The target is the head decoration protein of the Rhizobium/Agrobacterium group.

Target sequence: MAIEFVQRPVDEGFLISESNGYQSRDTITLKSGRAYDAGSVLIAELHGDDEATGLYVLATKALVLASPEAGLVVLARFKDATAASQPAAAIVYGAEVKDTELVVGAATTVADVAAGLAINRIKIVQAL

Starting nanobody, numbered sequentially along the chain: QVQLVESGGGLVQAGGSLRLSCAASERISSFKVMGWFRQAPGKEREFVAAIFIKSGGTDYADSVKGRFTISRDNNKNTISLQMNSLKPEDTAVYYCAAQLEPEDERNERYYDHWGQGTQVTVSS

Modelled complex:
């Protein structure tokens, strides 16, 4: 029986360029319950009255459509938040990112998150 | 108990138009998403259209894009589905549904409340 090694996306592998690293990155808090790969596109979680929980979750088409003004961010490195919420570094402003290296939620395409990333001046560059 | 009631169904010739409405027993601002599904005889129920109540964002099945328009009515307790350029393939029972949290607007299992449906028949 052959053992298959499944490689994770490389930390920051999605990143083509960023403006000023001190301004383009910040620490965010990932919601518990899953592991997040580098390149995960994230959106701030809201309660029923649009009150921020302080946590970020994987962006989905439904979440973006529910909050079209929400600026999206991109997880810089793998983080395992399965057991508990975790602080994590994210690209939050002024960057160019590879479309093929982004990770989005269920029932979602990279096109669905492009406008939300653009709010934070994060440009998606299509791989040829 | 949330109740959703569809109206506006009927018989129409191919190429014609119908406007469906869905009235909710409470304010629709209580929901994050409202939508329309349809089921033809012998087929699985399928997604048609959804509207995100607060933002006004919309999503459509490819088969109806450009022909159907989902909207929130001015009275704020109804949504509507304007169906233009109707085809015989649009013949189905149309269901209004509401989703409390925006999980997946295309997936019927995430809708918490459902109407009883209204028949739309498009003659060839």

Every structure and change in binding described here comes from computation, not from experiment.

## Step 1: positions 57 and 101

What happens when the binder takes G57Y in CDR2 and E101R in CDR3? It scores below the starting design, which remains the incumbent. G57 only grazes the target's L65, and E101 only grazes the target's G48. With larger side chains at both sites, the model cannot place the binder reliably. Added bulk or the reversed charge could be responsible, but the contacts do not say which.

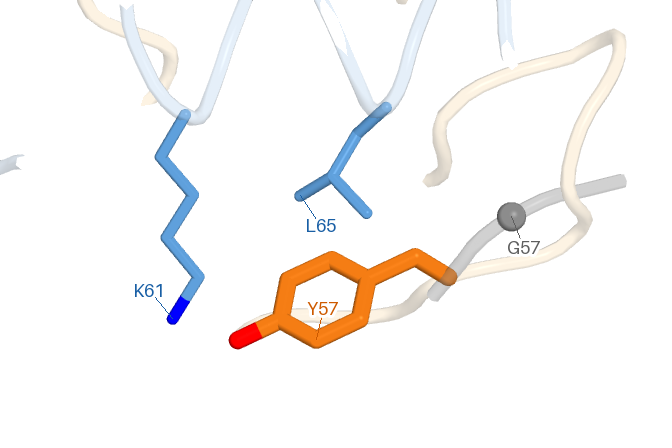
G57Y beside target K61 and L65, with the old side chain in gray, the new one in orange and the target's residues in blue. Dashes in these pictures mark polar contacts in a single prediction; the text counts only contacts that most of the models share.

## Step 2: positions 32 and 104

How does the binder fare with K32L in CDR1 and D104V in CDR3? Predicted affinity falls sharply, and the incumbent stays. K32 rests against the target's G48 and forms a salt bridge with its D50, while D104 merely brushes target A62 and A107. The variant has no dependable pose. Leucine cannot pair with an acid, a plausible cost, although the valine may also contribute.

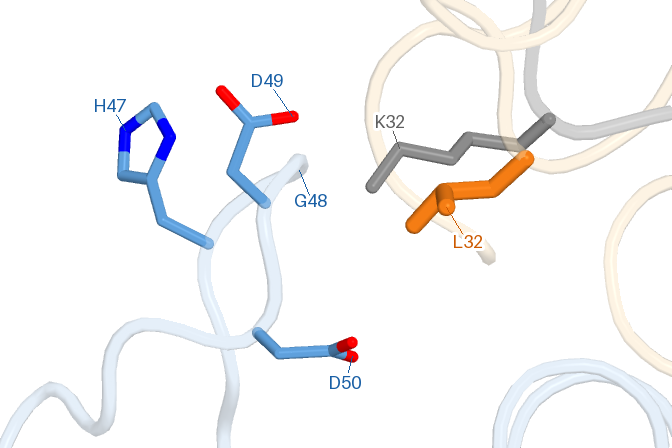
K32L near target H47, G48, D49 and D50.

## Step 3: positions 55 and 102

What comes of S55W and P102W, which put tryptophan into both CDR2 and CDR3? The variant underperforms badly in silico and is dropped. The binder's S55 hydrogen-bonds to the backbone of target L65 and lies against target P68. Its P102 sits on the target's helical A62 and A66. No convincing complex emerges after the swap, perhaps because these close contacts leave little room for tryptophan.

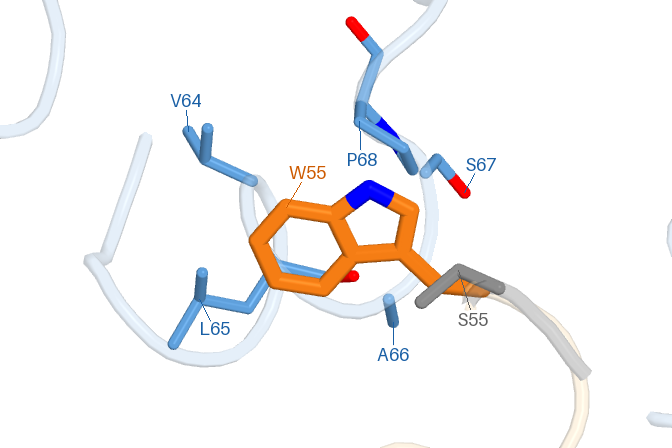
S55W, with the variant laid onto the earlier design's pose, among target V64, L65, A66, S67 and P68.

## Step 4: positions 54 and 55

What do K54I and S55V, neighbours in the binder's CDR2, do to the design? It is predicted to bind far worse, so the incumbent holds. K54 lies against the target's D50 and forms a salt bridge with it, and S55 bonds to the backbone of target L65. Isoleucine and valine side chains can make neither polar interaction, which may be why the variant's placement becomes uncertain.

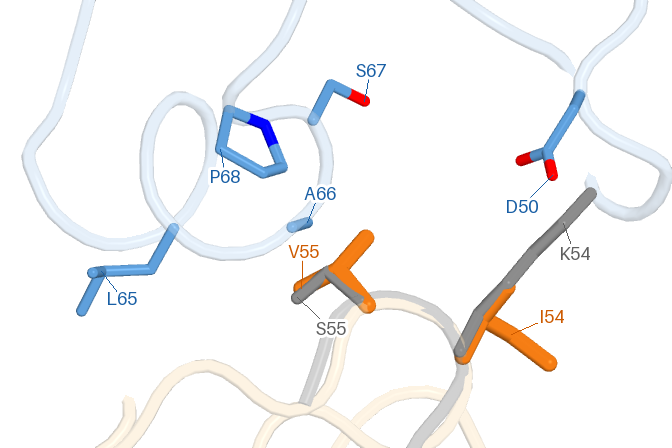
S55V and K54I, with the variant laid onto the earlier design's pose, near target D50, L65, A66, S67 and P68.

## Step 5: positions 57 and 107

How does the binder respond to G57N in CDR2 and N107D in CDR3? It scores far above the incumbent, and both substitutions are carried forward. Where glycine hardly reaches the target's L65, N57 presses against it and hydrogen-bonds to its backbone. The binder's residue 107 has no lasting target contact before or after, but its E105 gains a salt bridge with target K61. The short amide at 57 seems well suited to reaching the backbone, though an indirect effect of D107 cannot be excluded.

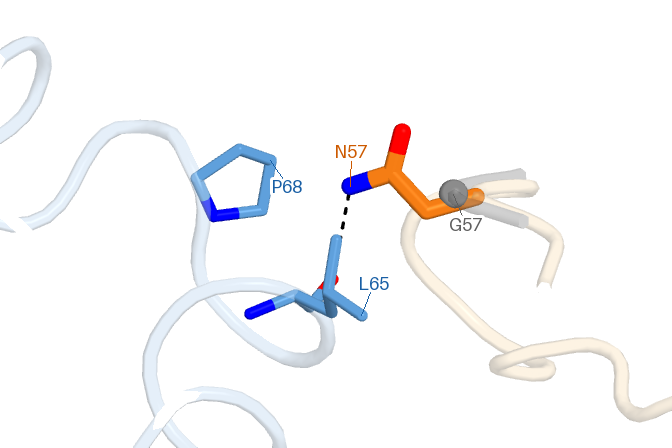
G57N beside target L65 and P68.

## Step 6: positions 57 and 102

What follows from N57Q and P102A in the binder? Predicted affinity drops steeply, and neither is kept. The incumbent holds the target's L65 with N57 and covers target A62 and A66 with P102, whereas the variant finds no reliable pose. Glutamine carries its amide a carbon farther out, and alanine offers less nonpolar surface than proline. Either could spoil the fit.

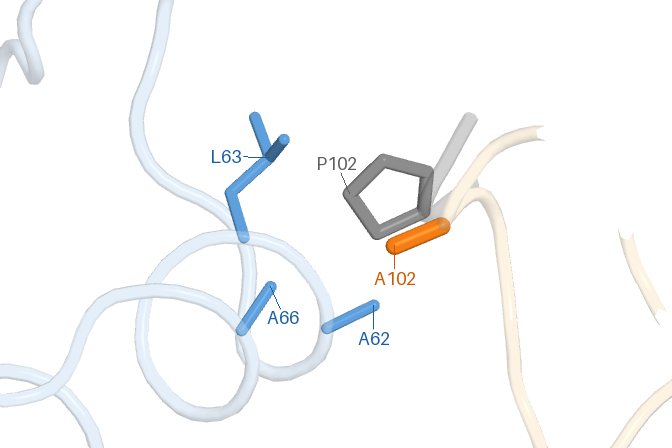
P102A next to target A62, L63 and A66.

## Step 7: positions 102 and 106

What is the effect of P102I and R106Y, both in the binder's CDR3? The variant outperforms the incumbent in silico and replaces it. I102 keeps proline's contacts with target A62 and A66 and also reaches L63. R106 holds a positive charge near the target's K61, whereas Y106 hydrogen-bonds to that lysine and lies against both it and target A107.

The binder's D59, already paired with target K61, now also touches target L65, while its E105 loses the salt bridge with K61. Fuller nonpolar packing and relief of charge repulsion probably both help, but their shares cannot be separated.

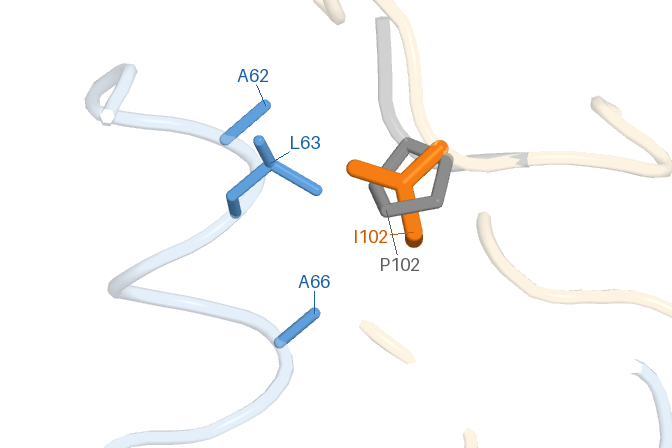
P102I next to target A62, L63 and A66.

## Step 8: positions 52 and 59

Where do F52Y and D59N, in the binder's CDR2, leave the design? It scores far below the incumbent and is set aside. F52 covers the target's A62, L65 and A66, and D59 pairs with target K61 while touching L65. The variant cannot be positioned with confidence. These substitutions look conservative, yet one adds a hydroxyl at a nonpolar patch and the other removes the charge a salt bridge needs.

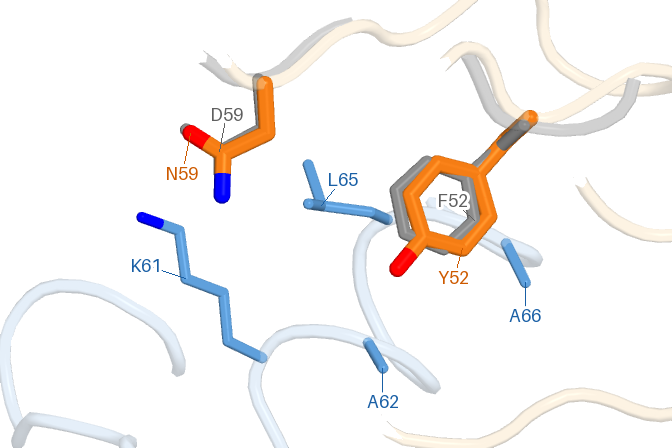
F52Y and D59N near target K61, A62, L65 and A66.

## Step 9: positions 59 and 104

How do D59G and D104K, which remove two of the binder's acids, play out? The variant is predicted to bind much worse and goes no further. G59 retains neither the salt bridge with target K61 nor the contact with target L65. K104 gives up the aspartate's faint touch on target A107, and the binder's Y106 loses its hydrogen bond to K61. Stripping that lysine of its partners is a likely cause, and the added positive charge may compound it.

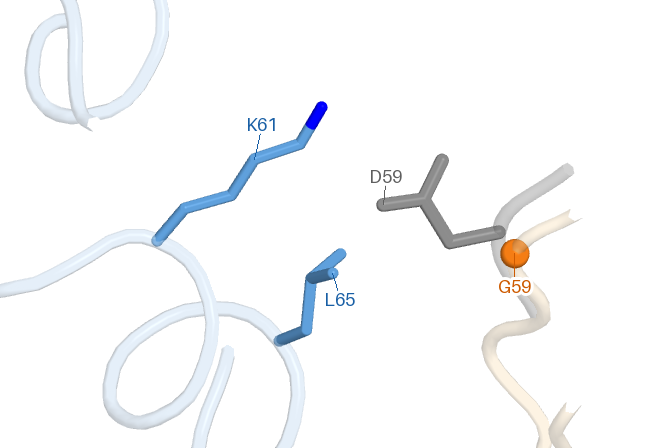
D59G beside target K61 and L65.

## Step 10: positions 54 and 59

What results from K54V and D59Q in the binder's CDR2? Predicted affinity falls a long way, leaving the incumbent in place. V54 still touches the target's D50, and Q59 still touches target L65 and hydrogen-bonds to K61, but both salt bridges are gone. The binder's K32 also loses a hydrogen bond to the backbone of target G48, and its Y106 loses both the bond to K61 and the contact with target A107. Neutral contacts appear to be poor replacements for these charge pairs.

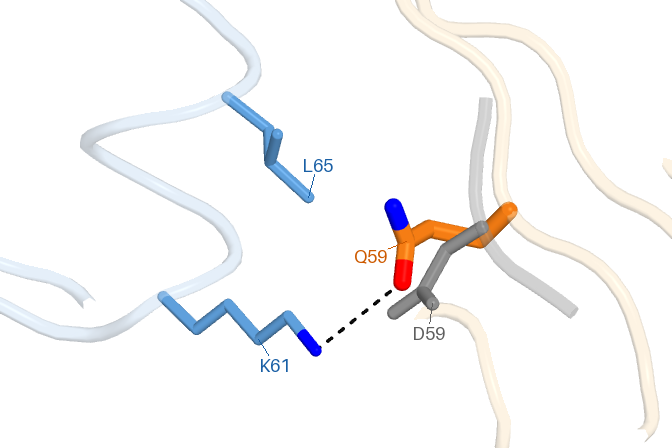
D59Q beside target K61 and L65.

## Step 11: positions 102 and 104

How does the design score with I102F and D104A in CDR3? It lands far below the incumbent, which is retained. The binder's I102 fits against target A62, L63 and A66, while its D104 only skims target A107. The variant yields no trustworthy pose. A rigid ring may suit this patch less well than a branched aliphatic chain, though the alanine's part is unknown.

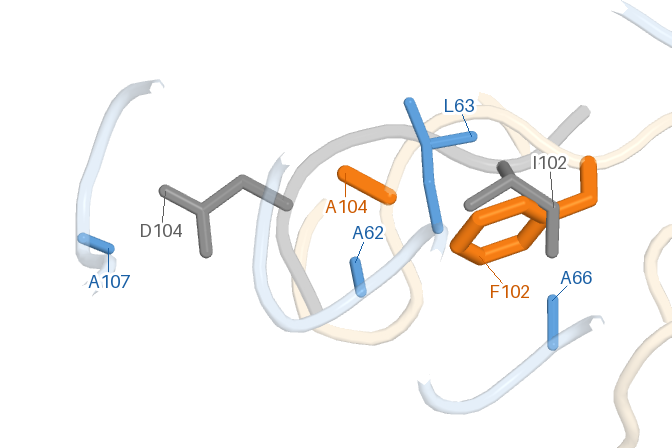
I102F and D104A near target A62, L63, A66 and A107.

## Step 12: positions 54 and 57

What do K54R and N57S bring to the binder's CDR2? Predicted affinity is essentially unchanged, and the incumbent stays. R54 keeps the contact and salt bridge with the target's D50 and also pairs with its D49. S57, like asparagine, rests on target L65 and bonds to its backbone, and the binder's S55 gains a contact with target A66. Preserving the positive charge and the small hydrogen-bonding side chain seems sufficient, while the extra contacts bring no net gain.

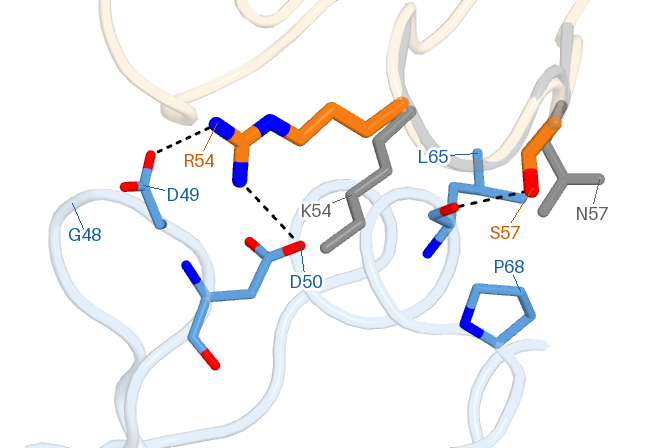
K54R and N57S near target G48, D49, D50, L65 and P68.

## Step 13: positions 57 and 59

How does the binder do with N57V and D59E? It underperforms the incumbent in silico by a wide margin and is discarded. V57 still touches the target's L65 but loses the backbone hydrogen bond. E59 keeps both the salt bridge with target K61 and the contact with L65, yet the binder's Y106 no longer bonds to K61 or rests on target A107. The missing bond at 57 may matter, or the longer acid may disturb the arrangement around the lysine.

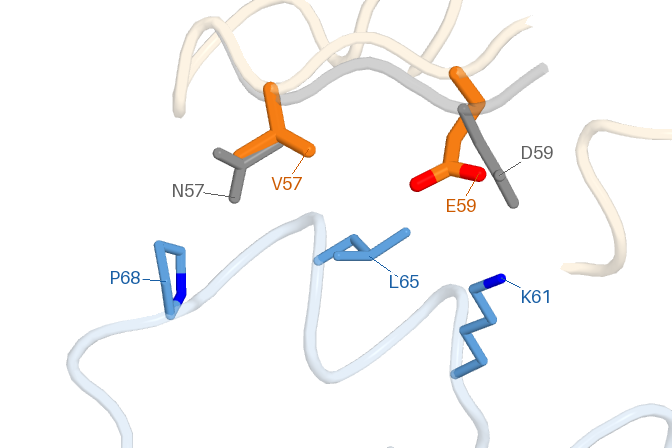
D59E and N57V near target K61, L65 and P68.

## Step 14: positions 52 and 102

What happens with F52G and I102R in the binder? The variant is predicted to bind far worse, and the incumbent stands. F52 and I102 together cover the target's A62, L63, L65 and A66, and without them no credible pose appears. Glycine presumably leaves a gap, while arginine brings a charge to a surface with no acid to balance it.

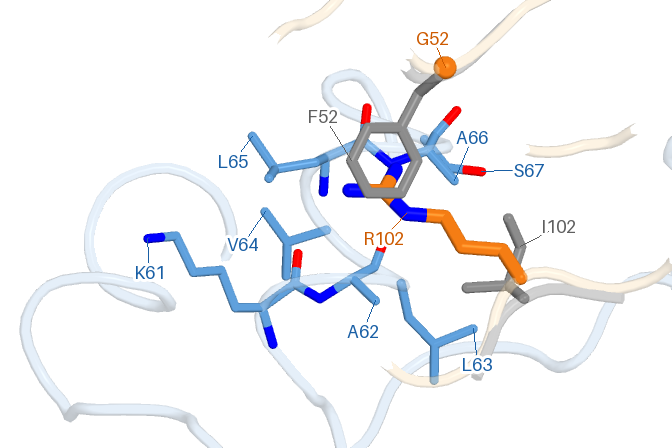
I102R and F52G, with the variant laid onto the earlier design's pose, along target K61, A62, L63, V64, L65, A66 and S67.

## Step 15: positions 52 and 105

What do the shorter side chains of F52V and E105D mean for the binder? Predicted affinity falls heavily, so neither is adopted. F52 spans target A62, L65 and A66, and E105 leans on A62 as well. The model cannot settle on a placement for the variant. Valine is nonpolar but may be too small to stand in for the ring, and the shorter acid could add to the loss.

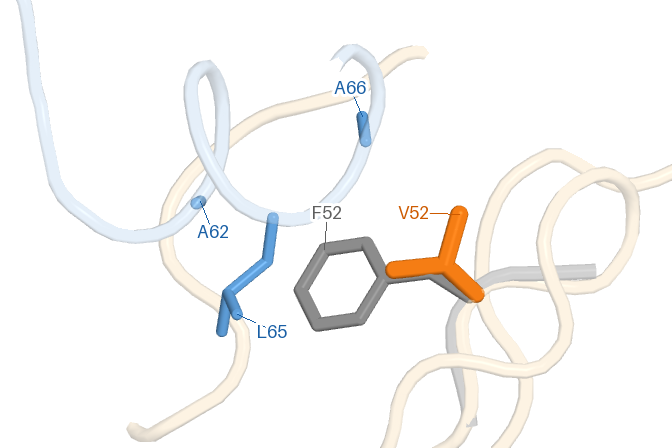
F52V, with the variant laid onto the earlier design's pose, by target A62, L65 and A66.

## Step 16: positions 105 and 110

What changes with E105Q and Y110N in the binder's CDR3? Predicted affinity rises, and this variant becomes the incumbent. E105 sits against the target's A62, whereas Q105 only lightly touches target K61, A62 and L65. The binder's residue 110 makes no persistent contact as either tyrosine or asparagine. The contacts do not explain the gain, and neither substitution can be credited alone.

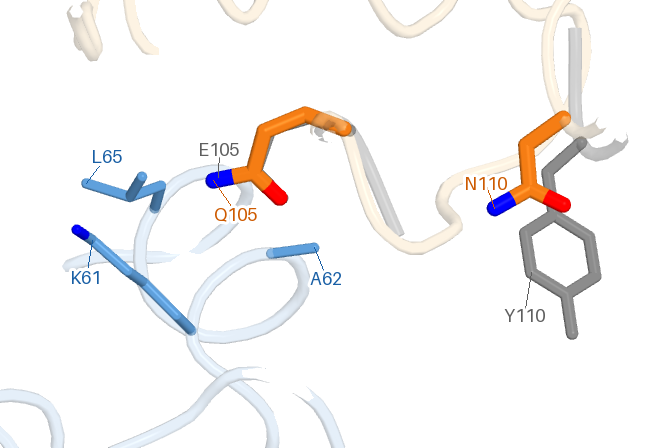
E105Q and Y110N, with target K61, A62 and L65.

## Step 17: positions 52 and 59

How does the binder fare with F52L and D59W? It scores well beneath the incumbent, a large loss, and both are dropped. F52 lies across target A62, L65 and A66, and D59 pairs with target K61 beside L65, but the variant has no well-defined pose. Leucine lacks the ring's broad face, and tryptophan replaces a small acid with uncharged bulk. Either may be to blame.

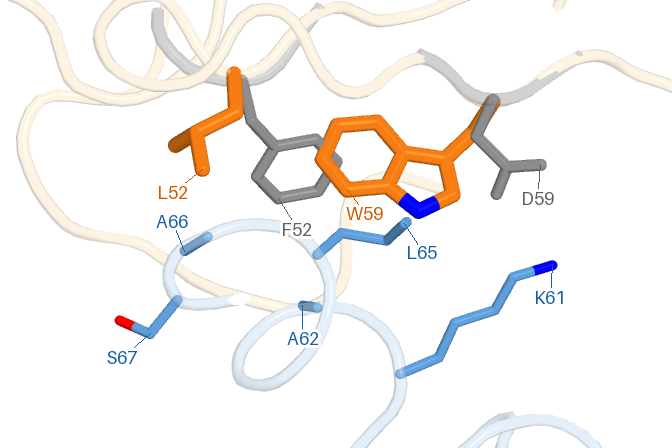
D59W and F52L, with the variant laid onto the earlier design's pose, near target K61, A62, L65, A66 and S67.

## Step 18: positions 52 and 104

What is the result of F52W and D104N in the binder? The variant scores about level with the incumbent, which is kept. W52 covers the same target A62, L65 and A66 and adds a hydrogen bond to the backbone of A62. N104 still grazes target A107 but no longer A62, and the binder's D59 loses contact with target L65. A larger aromatic ring seems acceptable at 52, and the charge at 104 appears dispensable.

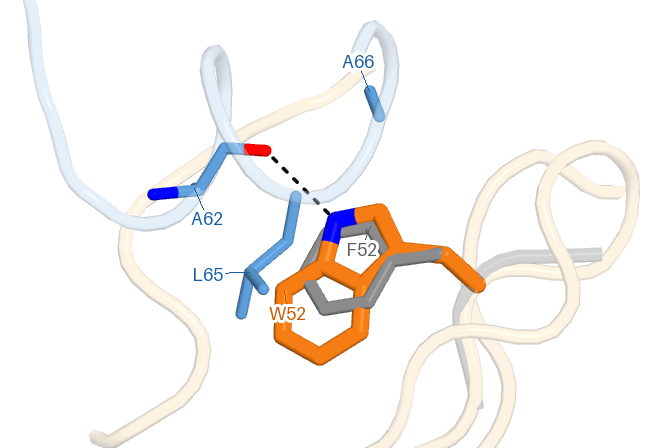
F52W over target A62, L65 and A66.

## What the target wants

The best design comes from step 16 and carries G57N, P102I, E105Q, R106Y, N107D and Y110N. It is predicted to bind far better than the starting nanobody, with a confidently modelled interface.

Final sequence: QVQLVESGGGLVQAGGSLRLSCAASERISSFKVMGWFRQAPGKEREFVAAIFIKSGNTDYADSVKGRFTISRDNNKNTISLQMNSLKPEDTAVYYCAAQLEIEDQYDERNYDHWGQGTQVTVSS

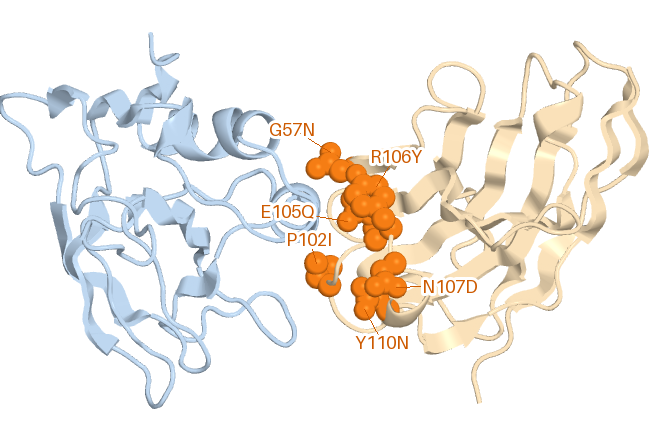
The whole final complex, with the target in pale blue, the binder in pale orange and the side chains that differ from the start as orange spheres.

Because the substitutions come in pairs, the preferences at single positions are inferences. Over the target's helical A62, L63, L65 and A66, the predictions favor well-fitted nonpolar side chains: phenylalanine or tryptophan at binder position 52, and isoleucine at 102. The exposed backbone of target L65 appears to want short hydrogen-bonding partners, with serine at binder position 55 and asparagine or serine at 57.

Around the target's K61, the predictions favor aspartate at binder position 59 and tyrosine at 106. At the target's acidic loop they favor lysine or arginine at binder position 54, pairing with target D50, and lysine at 32, which in the final design bonds to the backbone of target G48.

They argue against a smaller side chain at binder position 52, aromatic or charged residues at 102, and bulky or nonpolar ones at 55 and 57. They also discourage removing the positive charges at 32 and 54, placing one near target K61, or replacing the binder's D59, since every variant that changes it scores far lower, even the one with glutamate.